The target is an acyl carrier protein from Actinomycetota, a small, acidic, helical protein.

Target sequence: MSELTRQEIFETIRGHLADILEIDPSKISEGSSFSEDLNADSLALIELVEAIEDEFSKGDTTFRIEDDELEDLKTMRDAVDYVVEKLGS

The starting design is a 94-residue minibinder: SEEEIRAAFAELLSLIREALRDPRPEEREALTLYVDFWLAMRRFDEEGTREDFLEARRLFRIIRARWGDFARSPMMRAIYEAATRLFELELAAQ

Predicted complex (target, then binder):
């Protein structure tokens, strides 16, 4: 089974978020706050969650972000850390 | 009950996410408000603060005031009903 690196996960999530927000991916760093730095609204956050779930649900593995974890996703680092934890655990 | 509240959170979010997969342009404002409401209710359920409740109630009142604008399809009506059930269950639990 191939494993994704943290950097690969970051780049994937950054690409999806840049597409959702229609901005240059270079504007997004790990420290970027979705609301404060990137002006993402709550719907953009849900769109990102959908993209993450679609991207990381492969084969017979279903990746799903739990309802009670959504409010904790405030920065890119939060999103990347969450995916790394879920895939690596 | 706690189980009913948990199910109501899941149902509302599930419907919002379904609508988001093929959103009509006029529904985006409503869906944003429903996500804001869901998040505010989630914080209230977890933290129990007056501020969280007041924000959730404010958002729900906006949604109710805009019913005629927001509930133009079977999906949007289902979302409204799910949001109403969640609000009423949390209010009754307090």
């Amino acid at each position: 089974m191939s494993e994704l690196t943290r950097q690969e996960i970051f780049e994937t999530i950054r690409g999806h978020l840049a597409d959702i927000l229609e901005i240059d991916p270079s504007k997004i760093s790990e420290g970027s706050s979705f609301s404060e730095d990137l002006n993402a609204d709550s719907l953009a956050l849900i769109e990102l969650v959908e993209a993450i779930e679609d991207e990381f649900s492969k084969g017979d593995t279903t990746f799903r972000i739990e309802d009670d974890e959504l409010e904790d996703l405030k920065t890119m680092r939060d999103a990347v850390d969450y995916v790394v934890e879920k895939l690596g655990s | 009950s706690e189980e009913e509240i948990r199910a109501a959170f899941a149902e509302l979010l599930s419907l919002i996410r379904e609508a988001l997969r093929d959103p009509r342009p006029e529904e985006r404002e409503a869906l944003t408000l429903y996500v804001d409401f869901w998040l505010a209710m989630r914080r209230f359920d977890e933290e129990g603060t007056r501020e969280d409740f007041l924000e959730a109630r404010r958002l729900f009142r906006i949604i109710r005031a805009r019913w005629g604008d927001f509930a133009r399809s079977p999906m949007m009506r289902a979302i409204y009903e799910a949001a109403t059930r969640l609000f009423e269950l949390e209010l009754a639990a307090q």

The target's site is mostly helical. It combines hydrophobic L43, I46 and L70 with polar S42 and acidic D41, E47, E50, E53, D67, D68 and E71. The binder faces it with helices 1 and 2.

All structures and binding effects here are computed rather than measured. Each variant is built on the template, the best design so far, and compared with it. Mutations always refer to the binder.

Problem: How does the starting design respond to L13K in helix 1 and R28F in helix 2?

Solution: Predicted binding is far weaker, and the variant cannot be placed reliably. Binder L13 lay against target D67 and L70, while binder R28 touched target L43 and formed a salt bridge with E47. Either a charge beside a hydrophobic residue or the lost bridge could be responsible.

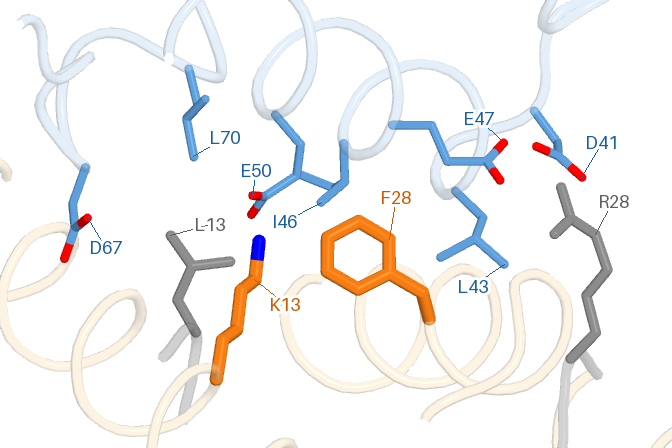
L13K and R28F overlaid on the template's pose, with old side chains gray, new ones orange and target residues, including L43, E47, D67 and L70, blue. These views use one predicted model apiece and draw its polar contacts as dashes; the text counts only contacts that most of the models share.

Problem: What happens with T32V and R42Q, both in helix 2?

Solution: Predicted affinity is much higher, and this variant becomes the template. Valine keeps threonine's backbone hydrogen bond to target S42 and adds packing against D41 and L43, plausibly because a methyl suits that surface better than a hydroxyl. Glutamine only grazes target D68, where arginine rested. Binder R43 also gains a salt bridge to target E71, while binder L13 leaves target L70. Neither mutation can be credited alone.

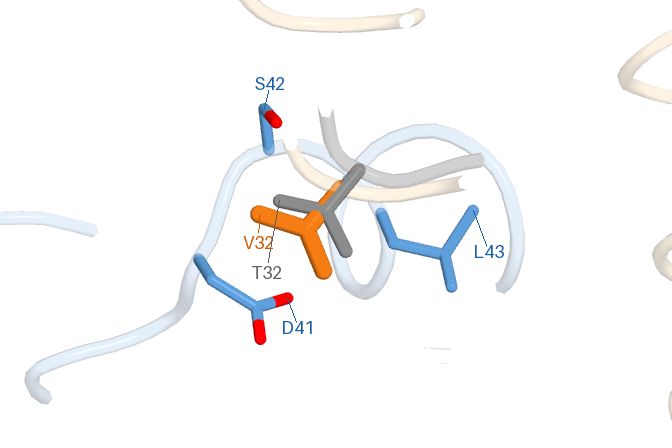
T32V beside target D41, S42 and L43.

Problem: What follows from R17N in helix 1 with L31R in helix 2?

Solution: The variant scores far below the template, with no dependable binding mode. Binder R17 formed salt bridges with target E50 and E53, which neutral asparagine cannot do. Binder L31 rested on target L43, probably a poor partner for a charged group.

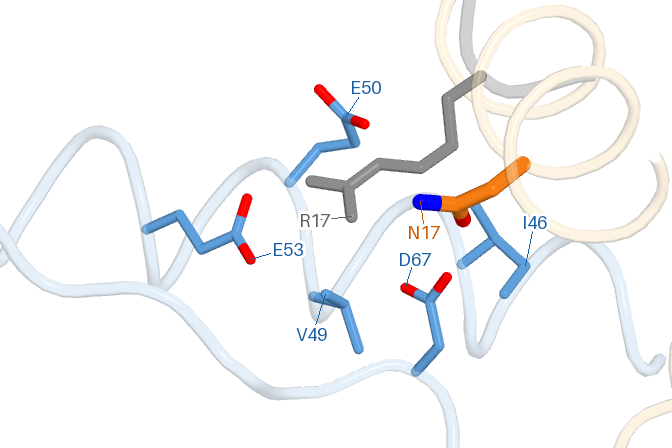
R17N overlaid on the template's pose near target E50 and E53.

Problem: How does R17M fare alongside R43E in helix 2?

Solution: Predicted binding is much weaker, and the binder's placement is uncertain. Methionine is long but lacks the charge to pair with target E50 and E53. R43E likely turns attraction to target E71 into repulsion.

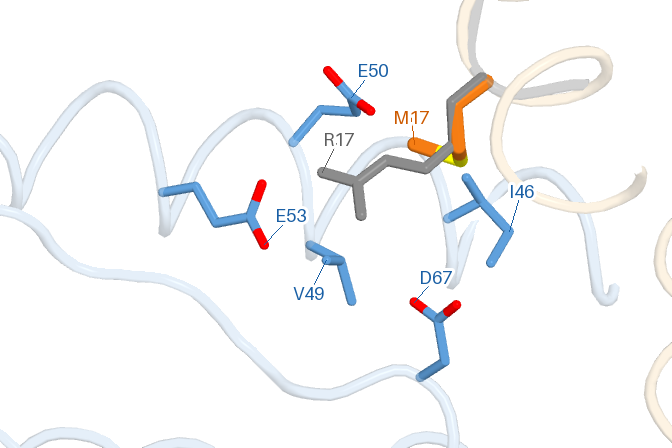
R17M overlaid on the template's pose near target E50 and E53.

Problem: What does V35F, in helix 2, do alone?

Solution: Predicted affinity is far lower. Valine fitted against target S42 and I46, whereas phenylalanine yields no convincing complex. The ring is probably too large for this central position.

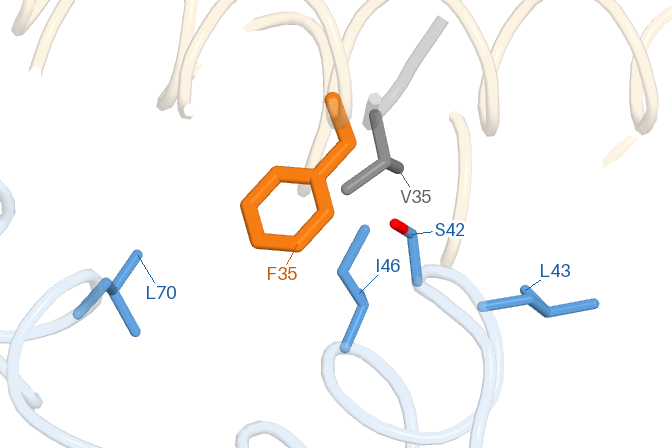
V35F among target S42, L43, I46 and L70.

Problem: Where do R28Y and V32F leave the design?

Solution: It scores far below the template and finds no clear position on the target. Binder R28 bridged to target D41 and E47, and binder V32 sat against target D41 and L43. The aromatic pair removes a positive charge and may crowd this region.

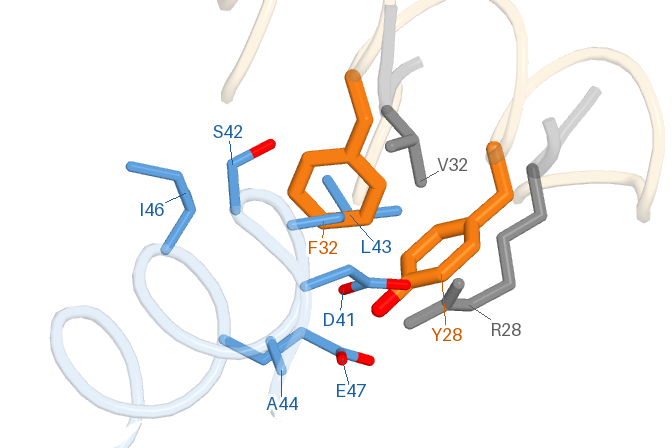
R28Y and V32F overlaid on the template's pose near target D41, L43 and E47.

Problem: What about V32L by itself?

Solution: Predicted binding is much weaker, with no reliable arrangement. Leucine is hydrophobic too, so the fit against target D41, S42 and L43 seems to depend on the compact, beta-branched shape that valine and threonine share.

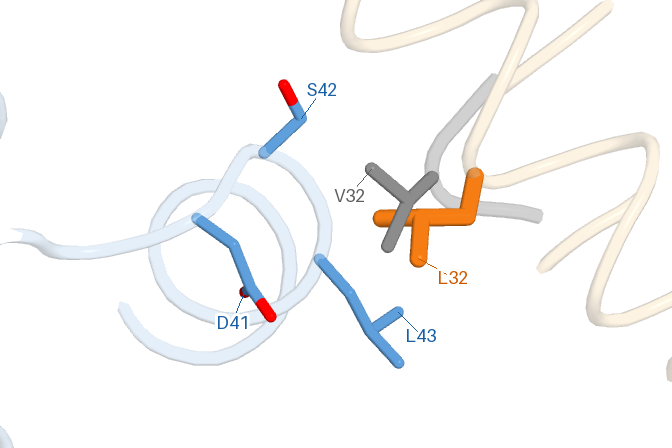
V32L beside target D41, S42 and L43.

Problem: What comes of L33F in helix 2 with W67Y in helix 3?

Solution: The pair scores far below the template. Neither position consistently touches the target before or after, so the contacts do not explain the drop.

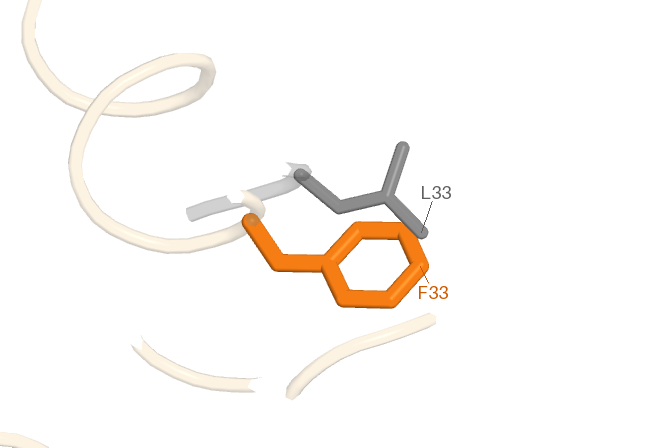
L33F, with no target residue close enough to draw.

Problem: How do L20V in helix 1 and L31Y in helix 2 compare with the template?

Solution: Predicted affinity is about the same, and the template stays. Valine retains leucine's contacts with target L43 and I46 but no longer reaches E47. Tyrosine lies on target L43, as its predecessor did. Preserving this hydrophobic packing may be enough.

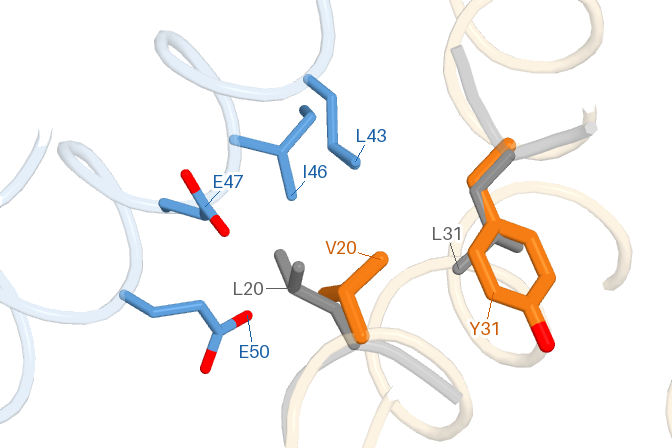
L20V and L31Y near target L43, I46 and E47.

Problem: What is the effect of V35T and L39F, a turn apart on helix 2?

Solution: Predicted binding is much stronger, and both mutations enter the template. Binder L39 only brushed target S42 and E71, but phenylalanine presses against both and reaches I46 and L70. Threonine, similar in size to valine, keeps target S42 and gives up I46. The ring plausibly fills an underused hydrophobic space, although the two effects are not separated.

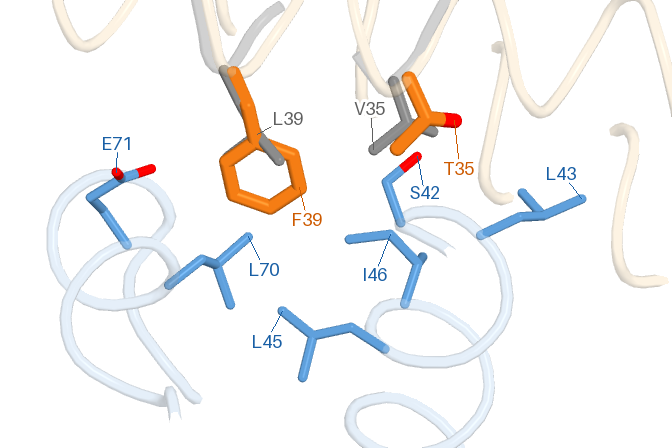
V35T and L39F with target S42, I46, L70 and E71.

Problem: How does this template take R28L and Q42E in helix 2?

Solution: Predicted affinity is far lower, and no well-defined complex emerges. Leucine cannot keep binder R28's salt bridge to target D41, and glutamate brings negative charge near target D68. Both changes probably disfavor an approach to this acidic surface.

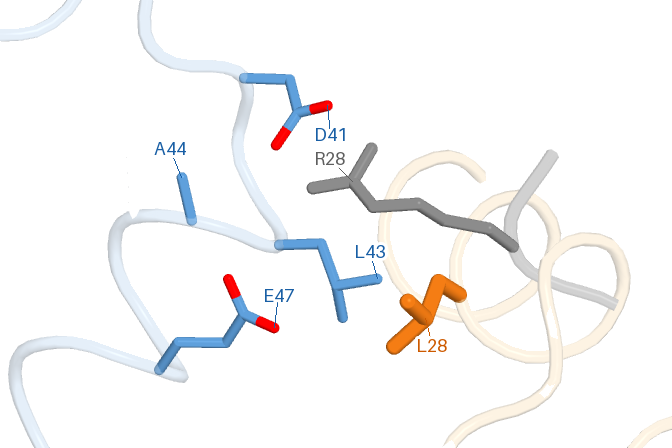
R28L overlaid on the template's pose near target D41, L43 and E47.

Problem: What if R17M is paired with T35I?

Solution: The variant scores far below the template, its position unresolved. Methionine again forfeits the bridges to target E50 and E53, while isoleucine adds bulk where threonine met target S42. Either could account for the loss.

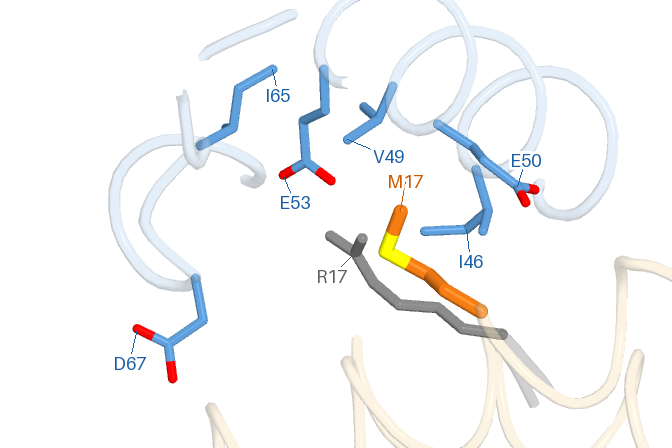
R17M near target I46, E50 and E53.

Problem: What does R17H do alone?

Solution: Predicted binding is much weaker. Histidine touches target I46 and E50 and hydrogen-bonds to E50, but the salt bridges to E50 and E53 are gone. This isolated mutation suggests that a shorter, mostly neutral side chain cannot replace arginine's charge and reach.

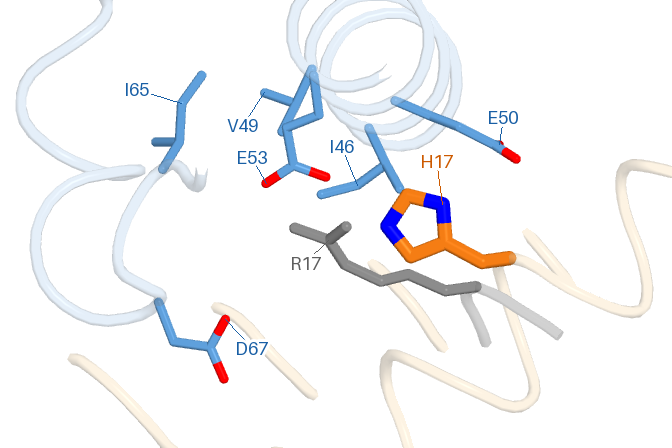
R17H near target I46, E50 and E53.

Problem: What results from A10P and R17E, both in helix 1?

Solution: Predicted affinity is much lower, without a trustworthy pose. Glutamate would face target E50 and E53 with a like charge. Binder A10 only skimmed target D67, but proline may distort the helix.

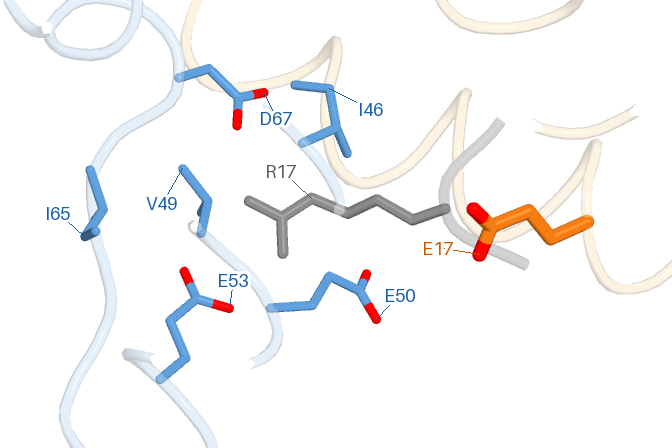
R17E overlaid on the template's pose near target E50 and E53.

Problem: How does D36L in helix 2 turn out?

Solution: It scores far below the template, and the binding mode is unclear. Binder D36 hydrogen-bonded to target S42, including through a backbone contact. Leucine's side chain cannot accept hydrogen bonds, so a polar anchor is probably lost.

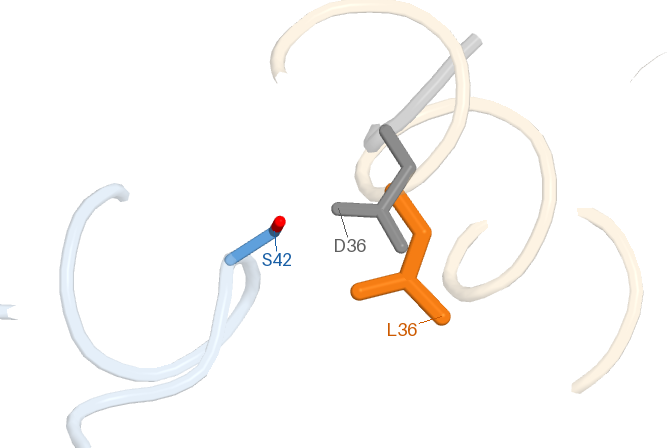
D36L beside target S42.

Problem: What does F39K change?

Solution: Predicted binding becomes far weaker, with no settled placement. The ring covered target S42, I46, L70 and E71. Lysine could in principle pair with target E71, but it likely suits the hydrophobic part of this patch poorly.

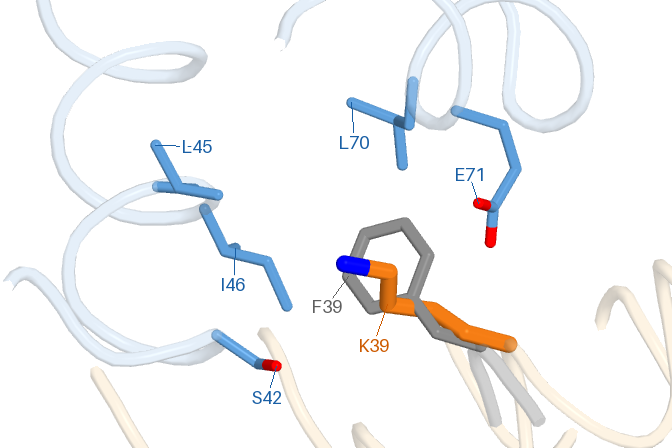
F39K near target S42, I46, L70 and E71.

Problem: And R17V together with F39I?

Solution: Predicted affinity is far lower, and the complex is poorly defined. Valine cannot bridge to target E50 and E53, and isoleucine may cover less of target I46 and L70 than the ring did. Losing binder R17 could suffice, so the effect of F39I remains open.

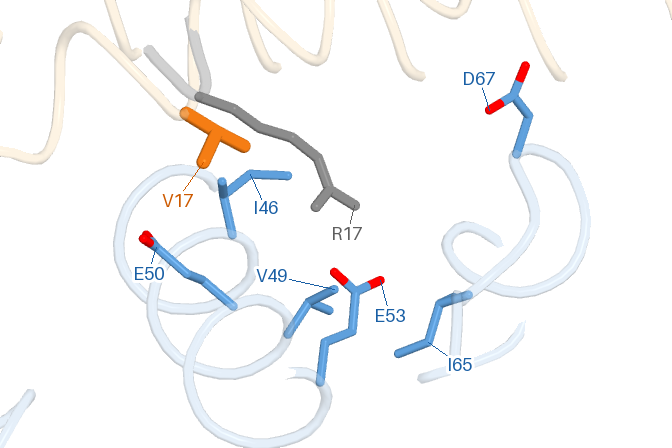
R17V near target I46, E50 and E53.

Problem: What happens with F9L in helix 1?

Solution: The variant scores above the template and replaces it. Neither side chain makes lasting contact with the target, so the contacts leave this gain unexplained. Altered packing within the binder is one possibility.

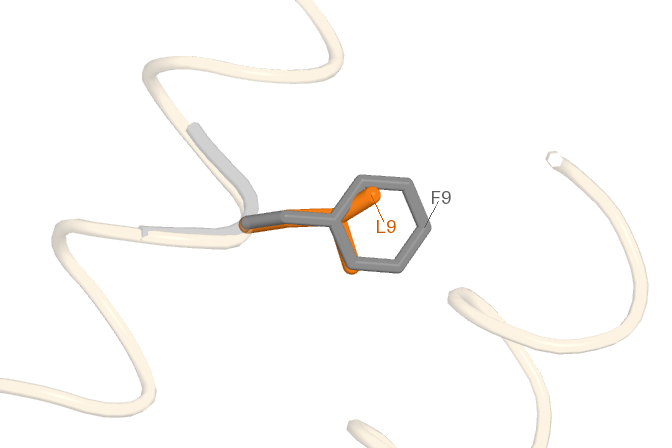
F9L, with no target residue close enough to draw.

Problem: How does L54E in helix 3 fare?

Solution: Predicted binding is essentially unchanged, and the mutation is not kept. Neither residue engages the target steadily. Elsewhere, binder V32 regains a backbone hydrogen bond to target S42 that this template lacks, while binder L13 loses contact with target I46.

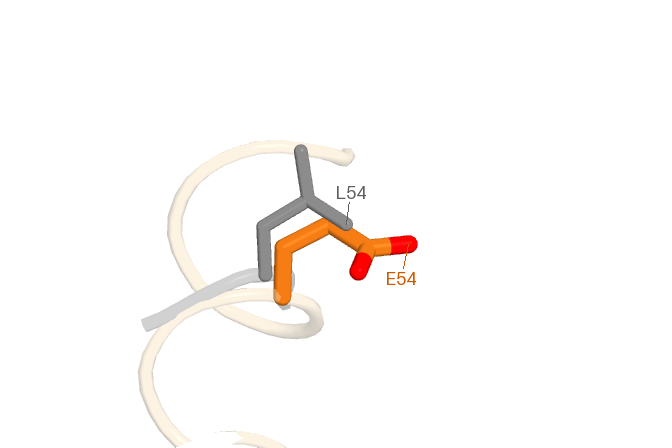
L54E, with no target residue close enough to draw.

The best design carries F9L, T32V, V35T, L39F and R42Q. It scores far above the start, and its interface is predicted with confidence.

Final sequence: SEEEIRAALAELLSLIREALRDPRPEEREALVLYTDFWFAMQRFDEEGTREDFLEARRLFRIIRARWGDFARSPMMRAIYEAATRLFELELAAQ

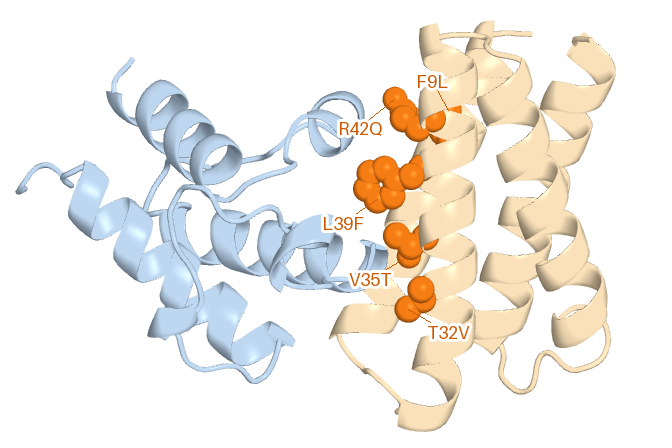
The final complex, with the target pale blue, the binder pale orange and side chains that differ from the start as orange spheres.

Against this target, the predictions favor a closely fitted hydrophobic center flanked by positive charge. Binder R17, paired with target E50 and E53, is the best-supported charge. Binder R28 bridges to target D41 and E47, and binder R43 to target E71, though neither is mutated alone.

In the center, they favor compact binder residues V32 and T35 around target S42, with binder D36 supplying hydrogen bonds to it, and aromatic binder F39 over target I46 and L70. Binder L13, L20, L31 and W38 complete the packing, and positions 20 and 31 tolerate a joint change to valine and tyrosine.

The predictions argue against removing the interface arginines, enlarging binder positions 32 or 35, making 36 hydrophobic, or placing charge on the hydrophobic patch. Positions without steady target contact also deserve care, since they can move predicted affinity in either direction.